# Substitutions in a minibinder against an Actinomycetota phospholipase

The target was a phospholipase from Actinomycetota.

Target sequence: MTPNHHHSTVARPEHVMLDLGPGVGALVLHTGADLHGVEIEISPAGSDAERSHKQVHERPVAGRPLYGAVFDRLPAGEYTLWLDDRPLRRKVAVAGAAVTDISIKEAQQ

Starting binder sequence: MSDRELFKEAARLALKVFNWYRKRGRKFTEEELEELRKEPKNFKSPELFELFMSLVEELMKEEQ

A model of the two together, with the target as the first chain:
Amino acid sequence: MTPNHHHSTVARPEHVMLDLGPGVGALVLHTGADLHGVEIEISPAGSDAERSHKQVHERPVAGRPLYGAVFDRLPAGEYTLWLDDRPLRRKVAVAGAAVTDISIKEAQQ
Amino acid sequence: MSDRELFKEAARLALKVFNWYRKRGRKFTEEELEELRKEPKNFKSPELFELFMSLVEELMKEEQ
């Protein structure tokens, strides 16, 4: 007999549905190494003062690191990304029940 | 799979796990993290699994 805690202790991604809630999605931001450790802010379109932030992290992947940030639980709509209080990108569309990805490779000045 | 697609898919899978716990008001534990780590073969590639585990660990720390 299989112990019942084996079935109830961890949710496995192959056994559950992505359910962020009605009209809610997430945004994955890819960057280069130049933004490692930098805080990126996000705000809804039309509400520049309503901000949250995530730090760009380095994450290992076979043979090299990846750089990026994950903004979860975003109501579906358009967003502005900010770096140092300047718009990094506007009109970023986030769809409900989905993960949207974008890439920002900051070039040298 | 590109690095961008890999990151997107790993994030999607990590969020499936975390939203399951959030909807039930239950915290993800170190013991559950180790249970996930024991099953890499359920992932399309070792790269996807590695990135998924990294994201789950990071999200777990942010939930603390």

All structures and binding outcomes described here were computational predictions, and none came from an assay.

## Round 1

The predicted consequence of Arg26→Gly + Glu50→Trp was weakened binding, and the starting design was retained. In helix 3, Glu50 had hydrogen-bonded to the backbone of target Ala62, whereas tryptophan found no stable partner. Glycine gave up the loop arginine's marginal contact with target Thr9. Either the lost bond or a more flexible loop could have been responsible.

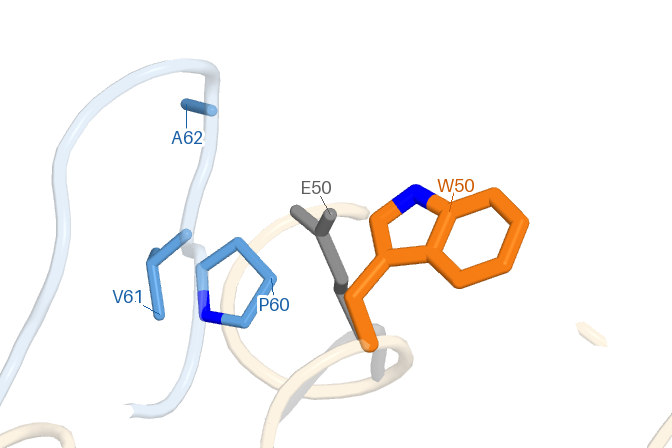
Glu50→Trp is shown near target Pro60, Val61 and Ala62, with the old side chain gray, the new one orange and target residues blue. Each close-up shows one of several predicted models, with close polar atoms joined by dashes; the description keeps to bonds found in a majority of the models.

## Round 2

Lys16→Arg made predicted binding no different and was not adopted. Both long, basic side chains reached from helix 1 to target Pro13, Val16, Met17 and Leu18. Lysine hydrogen-bonded to the backbone at Pro13 and Val16, and arginine only at Pro13, so the exchange added no local contact.

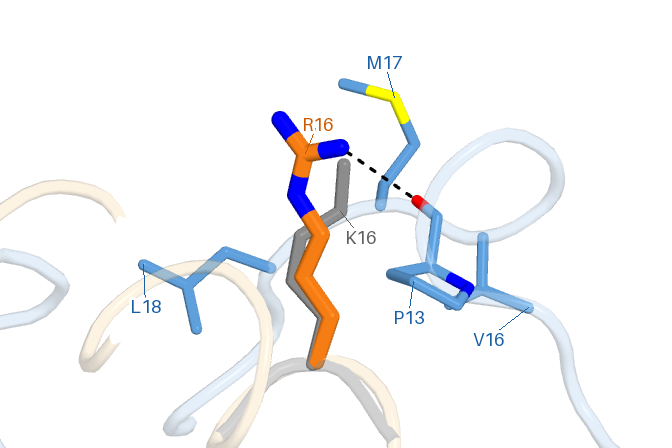
Lys16→Arg is shown with target Pro13, Val16, Met17 and Leu18.

## Round 3

As a variant of the best design so far, Lys16→Asn + Lys23→Glu + Glu47→Val + Leu55→Ile was predicted to bind about equally well and was set aside. In helix 1, the shorter Asn16 lost both backbone hydrogen bonds, and Glu23 replaced a salt bridge to target Asp19 with a like-charge pairing. In helix 3, Val47 still lay against target Val61 and Ala62, and Ile55 against target Arg59. The contacts did not explain why the losses cost so little.

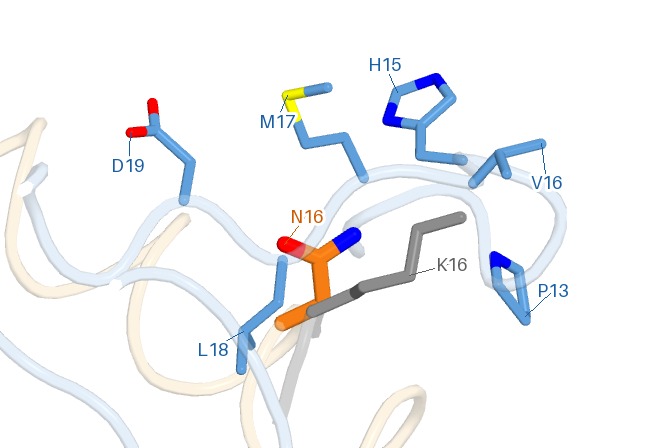
Lys16→Asn is shown beside target Pro13 and His15 through Asp19.

## Round 4

Leu36→Gly preserved binding in the model and was not kept. Removing this helix 2 side chain left only a glancing contact with target Val10. Binder Val17 gained contacts with target Thr9 and Val10, and binder Trp20 with Thr9, which may have compensated.

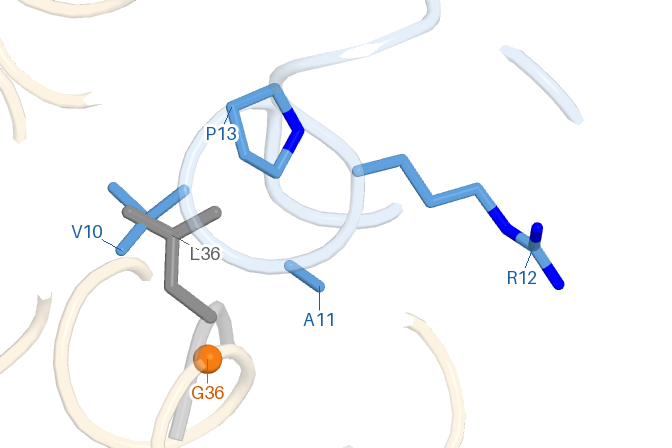
Leu36→Gly is shown beside target Val10 through Pro13.

## Round 5

Leu15→Lys + Arg26→Phe made predicted binding much weaker and was discarded. Leu15 in helix 1 had rested against target Asp72, while Arg26 in the loop had only grazed target Thr9. The variant could not be placed reliably on the target, so its contacts were unknown and neither substitution could be singled out.

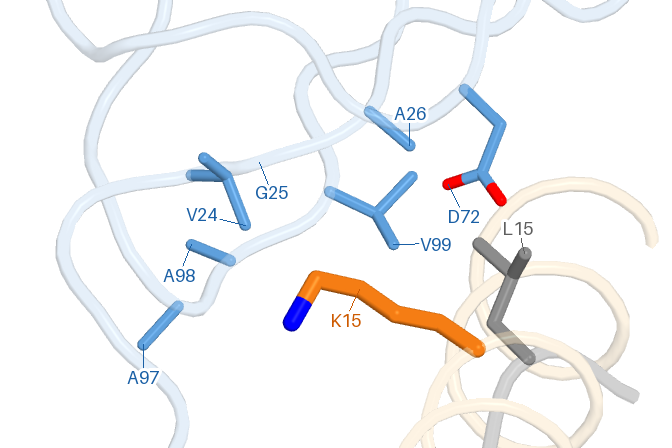
Leu15→Lys is shown near target Ala26, Asp72 and Val99.

## Round 6

Arg4→Thr + Arg26→Asn + Phe52→Ile + Ser54→Glu gave a far weaker predicted binder, which was also dropped. Again the model yielded no dependable complex. Arg4 in helix 1 had touched target His30, Ile102 and Ser103 and held target Asp101 through a salt bridge and a backbone hydrogen bond. In helix 3, Phe52 had met target Pro13; Ser54, like the loop's Arg26, had been peripheral. Threonine lacks arginine's reach and charge, making position 4 a plausible but unproven cause.

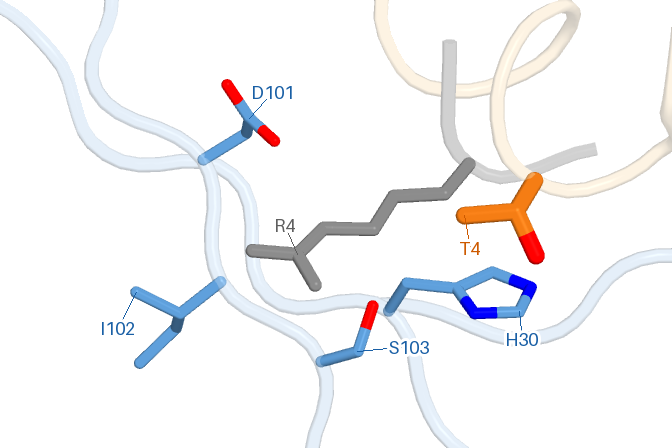
Arg4→Thr is shown with target His30, Asp101, Ile102 and Ser103.

## Round 7

The computed consequence of Phe7→Asn + Glu62→Asp was preserved binding, and neither substitution was carried forward. Phe7 in helix 1 had covered target Val28, His30, Arg59, Gly68 and Val70. Asparagine instead touched target Leu66 and hydrogen-bonded to His30 and the Tyr67 backbone, suggesting that polar bonds could stand in for aromatic packing. In helix 3, Asp62 maintained the salt bridge to target Lys54.

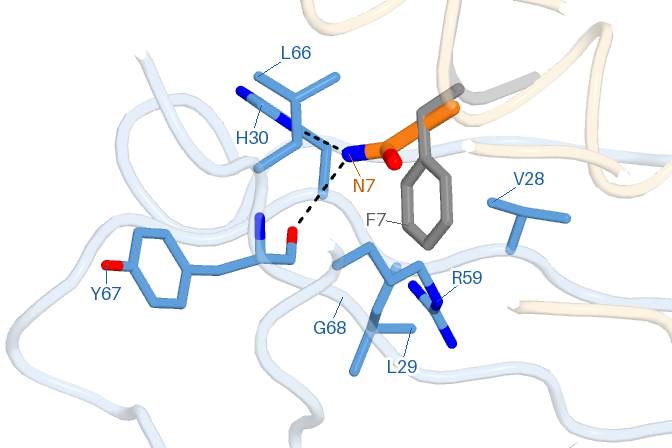
Phe7→Asn is shown among target Val28, His30, Arg59, Leu66 and Tyr67.

## Round 8

Glu47→Ala + Phe52→Tyr left predicted binding essentially unchanged, and the starting design remained the best so far. Both positions lay in helix 3. Alanine largely withdrew from target Val61 and Ala62, while tyrosine kept an aromatic ring against target Pro13. The glutamate's contacts therefore appeared dispensable.

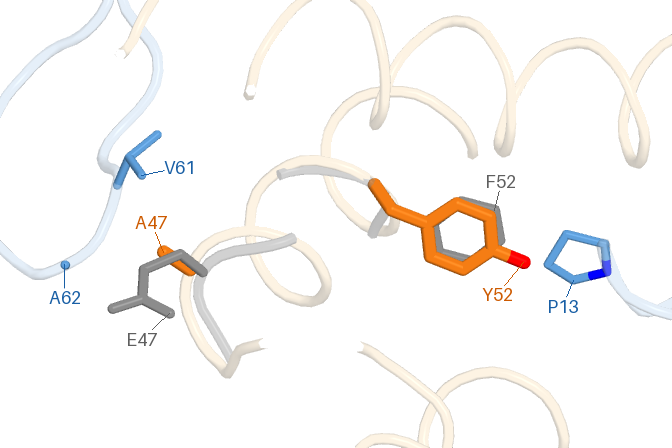
Glu47→Ala + Phe52→Tyr is shown with target Pro13, Val61 and Ala62.

## Round 9

Relative to the best design so far, Arg12→Lys + Leu13→Val + Leu15→Arg + Glu47→Arg was a much weaker binder in the model and was rejected. In helix 1, Lys12 still met target Val99, but the smaller Val13 lost target Pro13. Arg15 gained a salt bridge to target Asp72 and a hydrogen bond to the target Val24 backbone, while neighboring binder Lys16 lost both of its backbone bonds. In helix 3, Arg47 bonded to the target Ala62 backbone but approached the like charge of target Arg64.

The new polar contacts evidently did not offset the losses. Both variants with a basic residue at binder position 15 had fared badly, although neither isolated it.

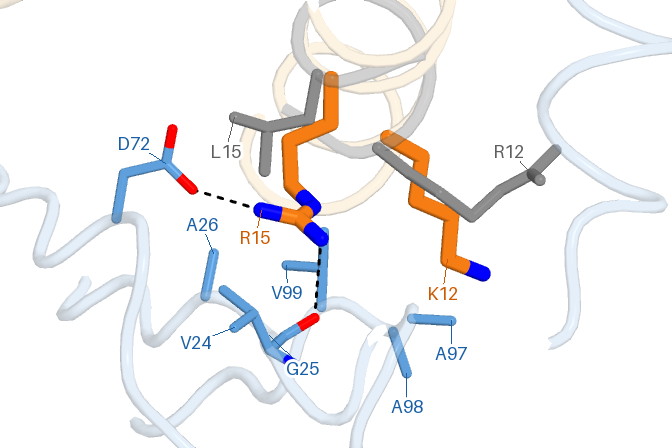
Leu15→Arg + Arg12→Lys is shown near target Val24, Gly25, Asp72 and Val99.

## Round 10

Leu15→Ile preserved predicted binding and was not adopted. Isoleucine rested against target Asp72 as leucine had, consistent with this helix 1 position accepting an uncharged aliphatic side chain of similar size.

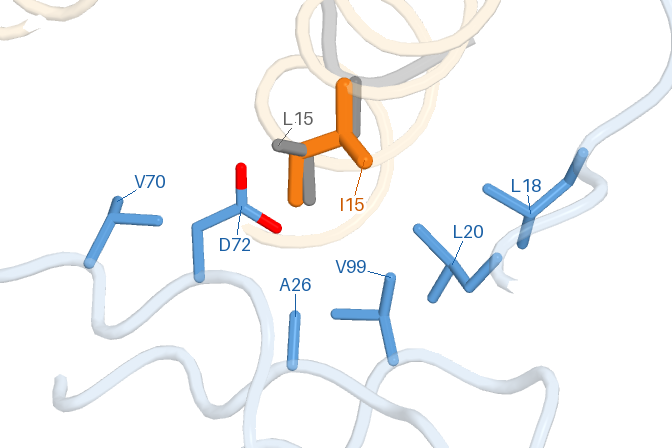
Leu15→Ile is shown among target Leu18, Leu20, Ala26, Val70, Asp72 and Val99.

## Round 11

Phe7→Gln + Lys8→Asn made predicted binding stronger, and this variant became the best design so far. In helix 1, Gln7 exchanged the ring's broad packing for hydrogen bonds to target His30, Arg59 and the Tyr67 backbone. Asn8 gave up lysine's contact with target Val99 and salt bridge to target Asp101, and hydrogen-bonded to His30 and Asp101. Binder Arg4 lost some of its contacts nearby.

Amides both donate and accept hydrogen bonds, which probably suited this mixture of polar groups. Glutamine also reached Arg59, which asparagine had not bonded to in round 7, but the gain could be assigned only to the pair.

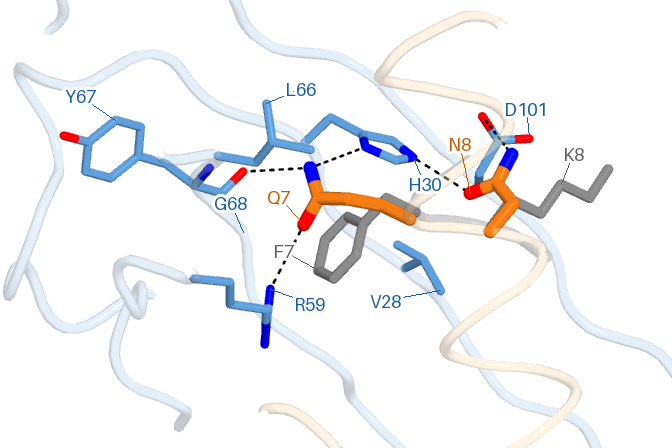
Phe7→Gln + Lys8→Asn is shown with target His30, Arg59, Leu66, Tyr67 and Asp101.

## Round 12

As a variant of the new best design, Phe28→Val was predicted to be an equally effective binder and was not retained. This loop residue had only brushed target Val10, so losing that contact apparently mattered little.

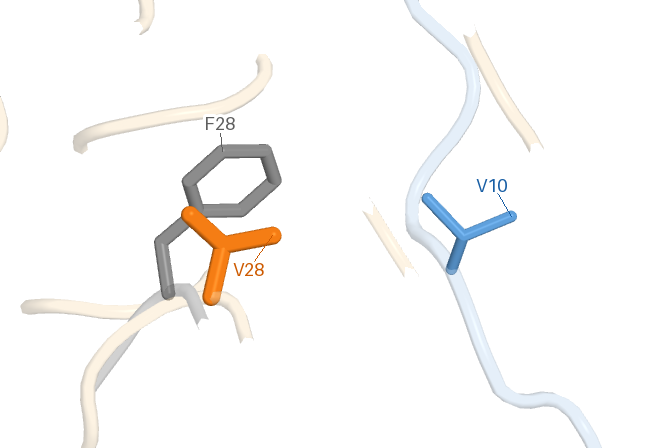
Phe28→Val is shown near target Val10.

## Round 13

The predicted consequence of Lys16→Arg was strengthened binding, and the substitution was carried forward. In the design containing Gln7 and Asn8, Lys16 still lay along target Pro13, Val16, Met17 and Leu18 but no longer hydrogen-bonded to the backbone. Arginine, with several donors on its guanidinium group, restored the bonds to Pro13 and Val16, although binder Gln7 lost its bond to target Tyr67. This may explain the contrast with round 2, where lysine already made both bonds.

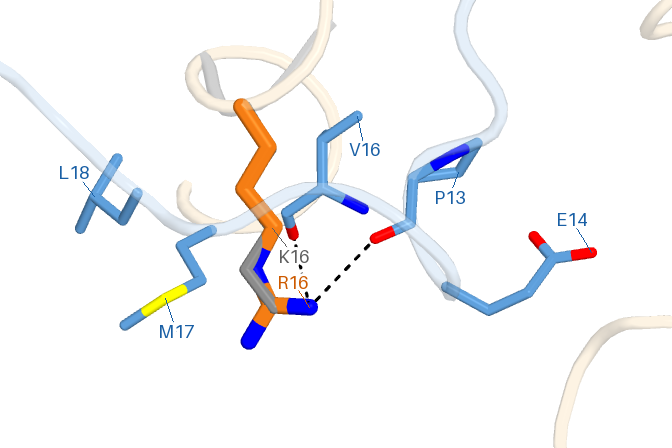
Lys16→Arg is shown beside target Pro13, Glu14, Val16, Met17 and Leu18.

## Round 14

Leu6→Ile + Glu58→Lys made computed binding weaker and was discarded. Position 6 in helix 1 was marginal with either residue. In helix 3, Lys58 kept the contact with target His57 but lost glutamate's salt bridge to target Arg59, and binder Gln7 also lost its hydrogen bond to that arginine. The charge reversal was thus the likelier cause.

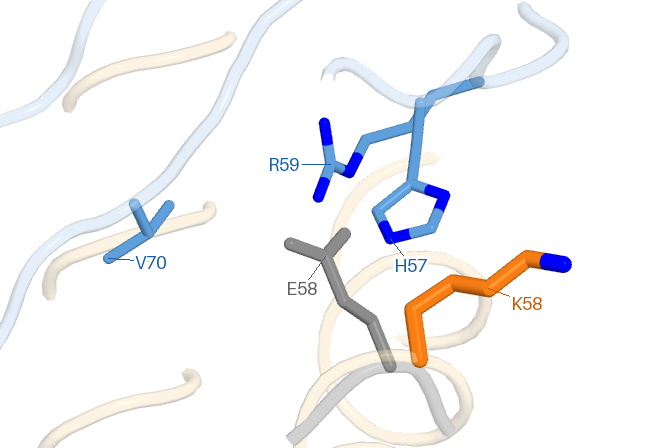
Glu58→Lys is shown with target His57, Arg59 and Val70.

## Round 15

Compared with the best design so far, Asn42→Ala was an equally effective binder in the model and was not adopted at this stage. The loop asparagine had hydrogen-bonded to target Glu14, which alanine scarcely reached. That bond appeared to contribute little, perhaps because water could replace it.

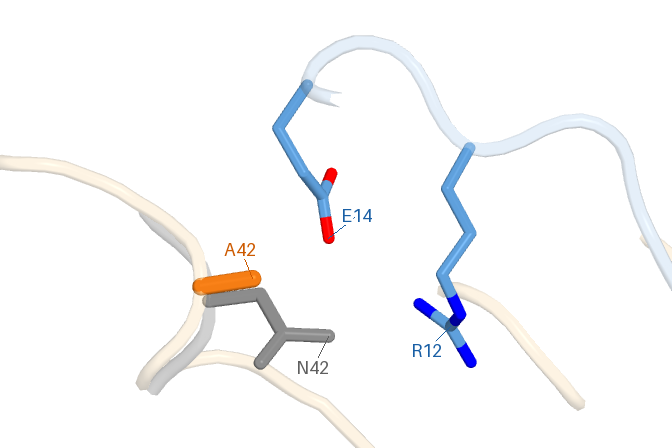
Asn42→Ala is shown near target Arg12 and Glu14.

## Round 16

Gln7→Phe + Asn8→Phe weakened predicted binding, and the two amides were retained. From helix 1, Phe7 covered target Val28, His30, Arg59 and Gly68, while Phe8 met target Val28, Val99 and Asp101. The amides' hydrogen bonds disappeared, as did the bond from binder Arg16 to target Val16. Together with round 11, this suggested that the patch favored hydrogen-bonding partners over added hydrophobic bulk.

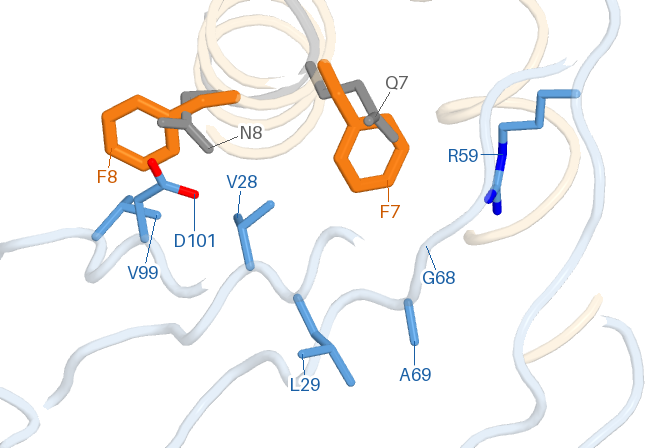
Gln7→Phe + Asn8→Phe is shown with target Val28, Arg59, Gly68, Val99 and Asp101.

## Round 17

Glu35→Asn + Leu55→Phe made modelled binding weaker and was not kept. In helix 2, the shorter Asn35 lost glutamate's hydrogen bond to target Ser8 and its contact with target Val10. Binder Tyr21 and Glu32 also detached from target Ala11 and Val10, respectively. In helix 3, Phe55 kept target Arg59 and added target Val70, but this apparently did not make up for the looser hold on the target's N-terminal segment.

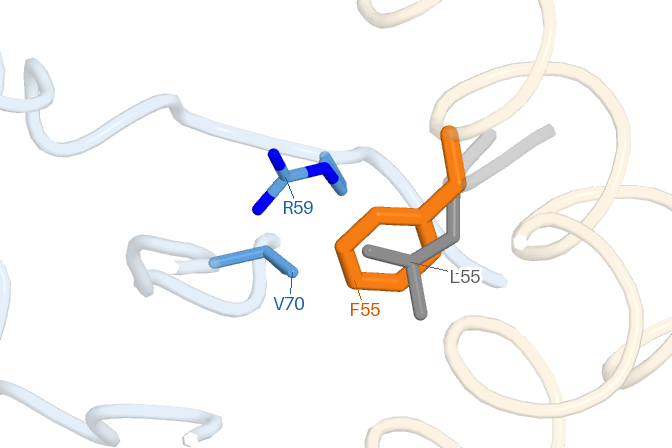
Leu55→Phe is shown with target Arg59 and Val70.

## Round 18

Phe28→Thr + Glu39→Trp + Glu50→Asp + Glu62→Gln gave a weaker predicted binder than the best design so far and was dropped. In the loops, Thr28 lost a faint contact with target Val10, while Trp39 lay against Val10, where glutamate had only skimmed target Arg12. In helix 3, Asp50 lost the backbone hydrogen bond to target Ala62, and Gln62 reduced the salt bridge with target Lys54 to a hydrogen bond. Binder Tyr21 also lost its bond to target Ala11. The cost could not be divided among these changes.

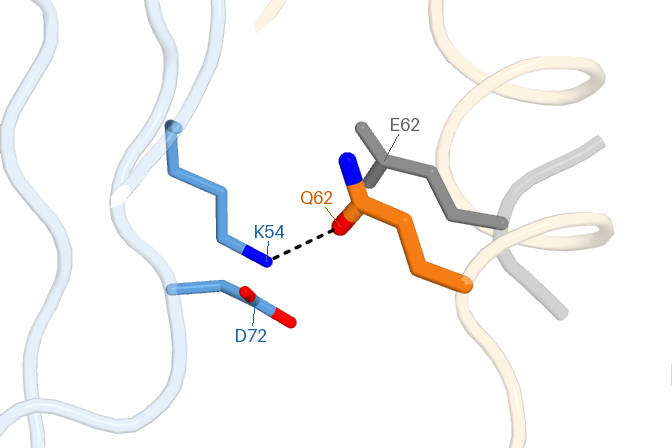
Glu62→Gln is shown with target Lys54 and Asp72.

## Round 19

The computed consequence of Asn19→Ala + Trp20→Tyr + Asn42→Ala + Leu55→Ile was strengthened binding, and all four substitutions were adopted. In helix 1, Ala19 gave up most of asparagine's contact with target Asp19 and Leu20, while Tyr20 kept a ring against target Ala11 and Val16. Ala42 in the loop shed the bond to target Glu14, and Ile55 in helix 3 stayed against target Arg59.

Binder Gln7 regained its hydrogen bond to the target Tyr67 backbone, while binder Leu15 and Arg22 lost their contacts with target Asp72. These shifts did not clearly explain the gain. Only Asn42→Ala had been tested alone, without effect.

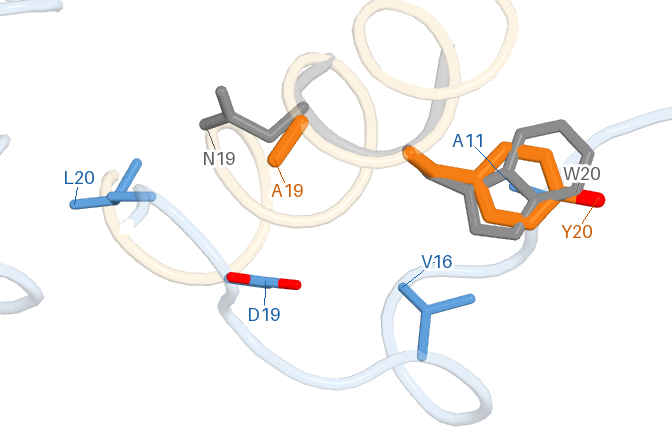
Trp20→Tyr + Asn19→Ala is shown with target Ala11, Val16, Asp19 and Leu20.

## The best design and what the predictions favored

The round 19 design was the best overall, with a confidently modelled interface and far stronger predicted binding than the start. It carried Phe7→Gln + Lys8→Asn + Lys16→Arg + Asn19→Ala + Trp20→Tyr + Asn42→Ala + Leu55→Ile.

Final binder sequence: MSDRELQNEAARLALRVFAYYRKRGRKFTEEELEELRKEPKAFKSPELFELFMSIVEELMKEEQ

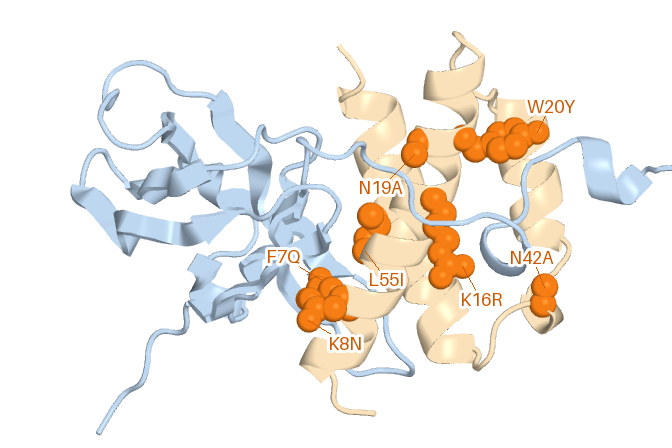
The final complex is shown with the target pale blue, the binder pale orange and the side chains that differ from the start as orange spheres.

The predictions favored an interface carried mainly by binder helix 1. Amides at positions 7 and 8 served target His30, Arg59, Tyr67 and Asp101, with Arg4 adding a salt bridge to Asp101. Alongside those amides, arginine was preferred at position 16, where it bonded to the target backbone at Pro13 and Val16.

The target's N-terminal segment was held largely by nonpolar and aromatic side chains, with binder Leu13, Val17, Phe43 and Phe52 around Pro13, and binder Tyr20 and Tyr21 at Ala11. In helix 3, the models favored acidic residues at position 58, facing target Arg59, and position 62, facing target Lys54. Binder positions 28, 36 and 42 each tolerated a smaller side chain.

The predictions argued against paired phenylalanines at binder positions 7 and 8. Less certainly, because these changes were made only in combination, they disfavored a positive charge at 15 or 58, shortening Arg4, Leu13 or Glu35, and replacing Arg26 or Glu50.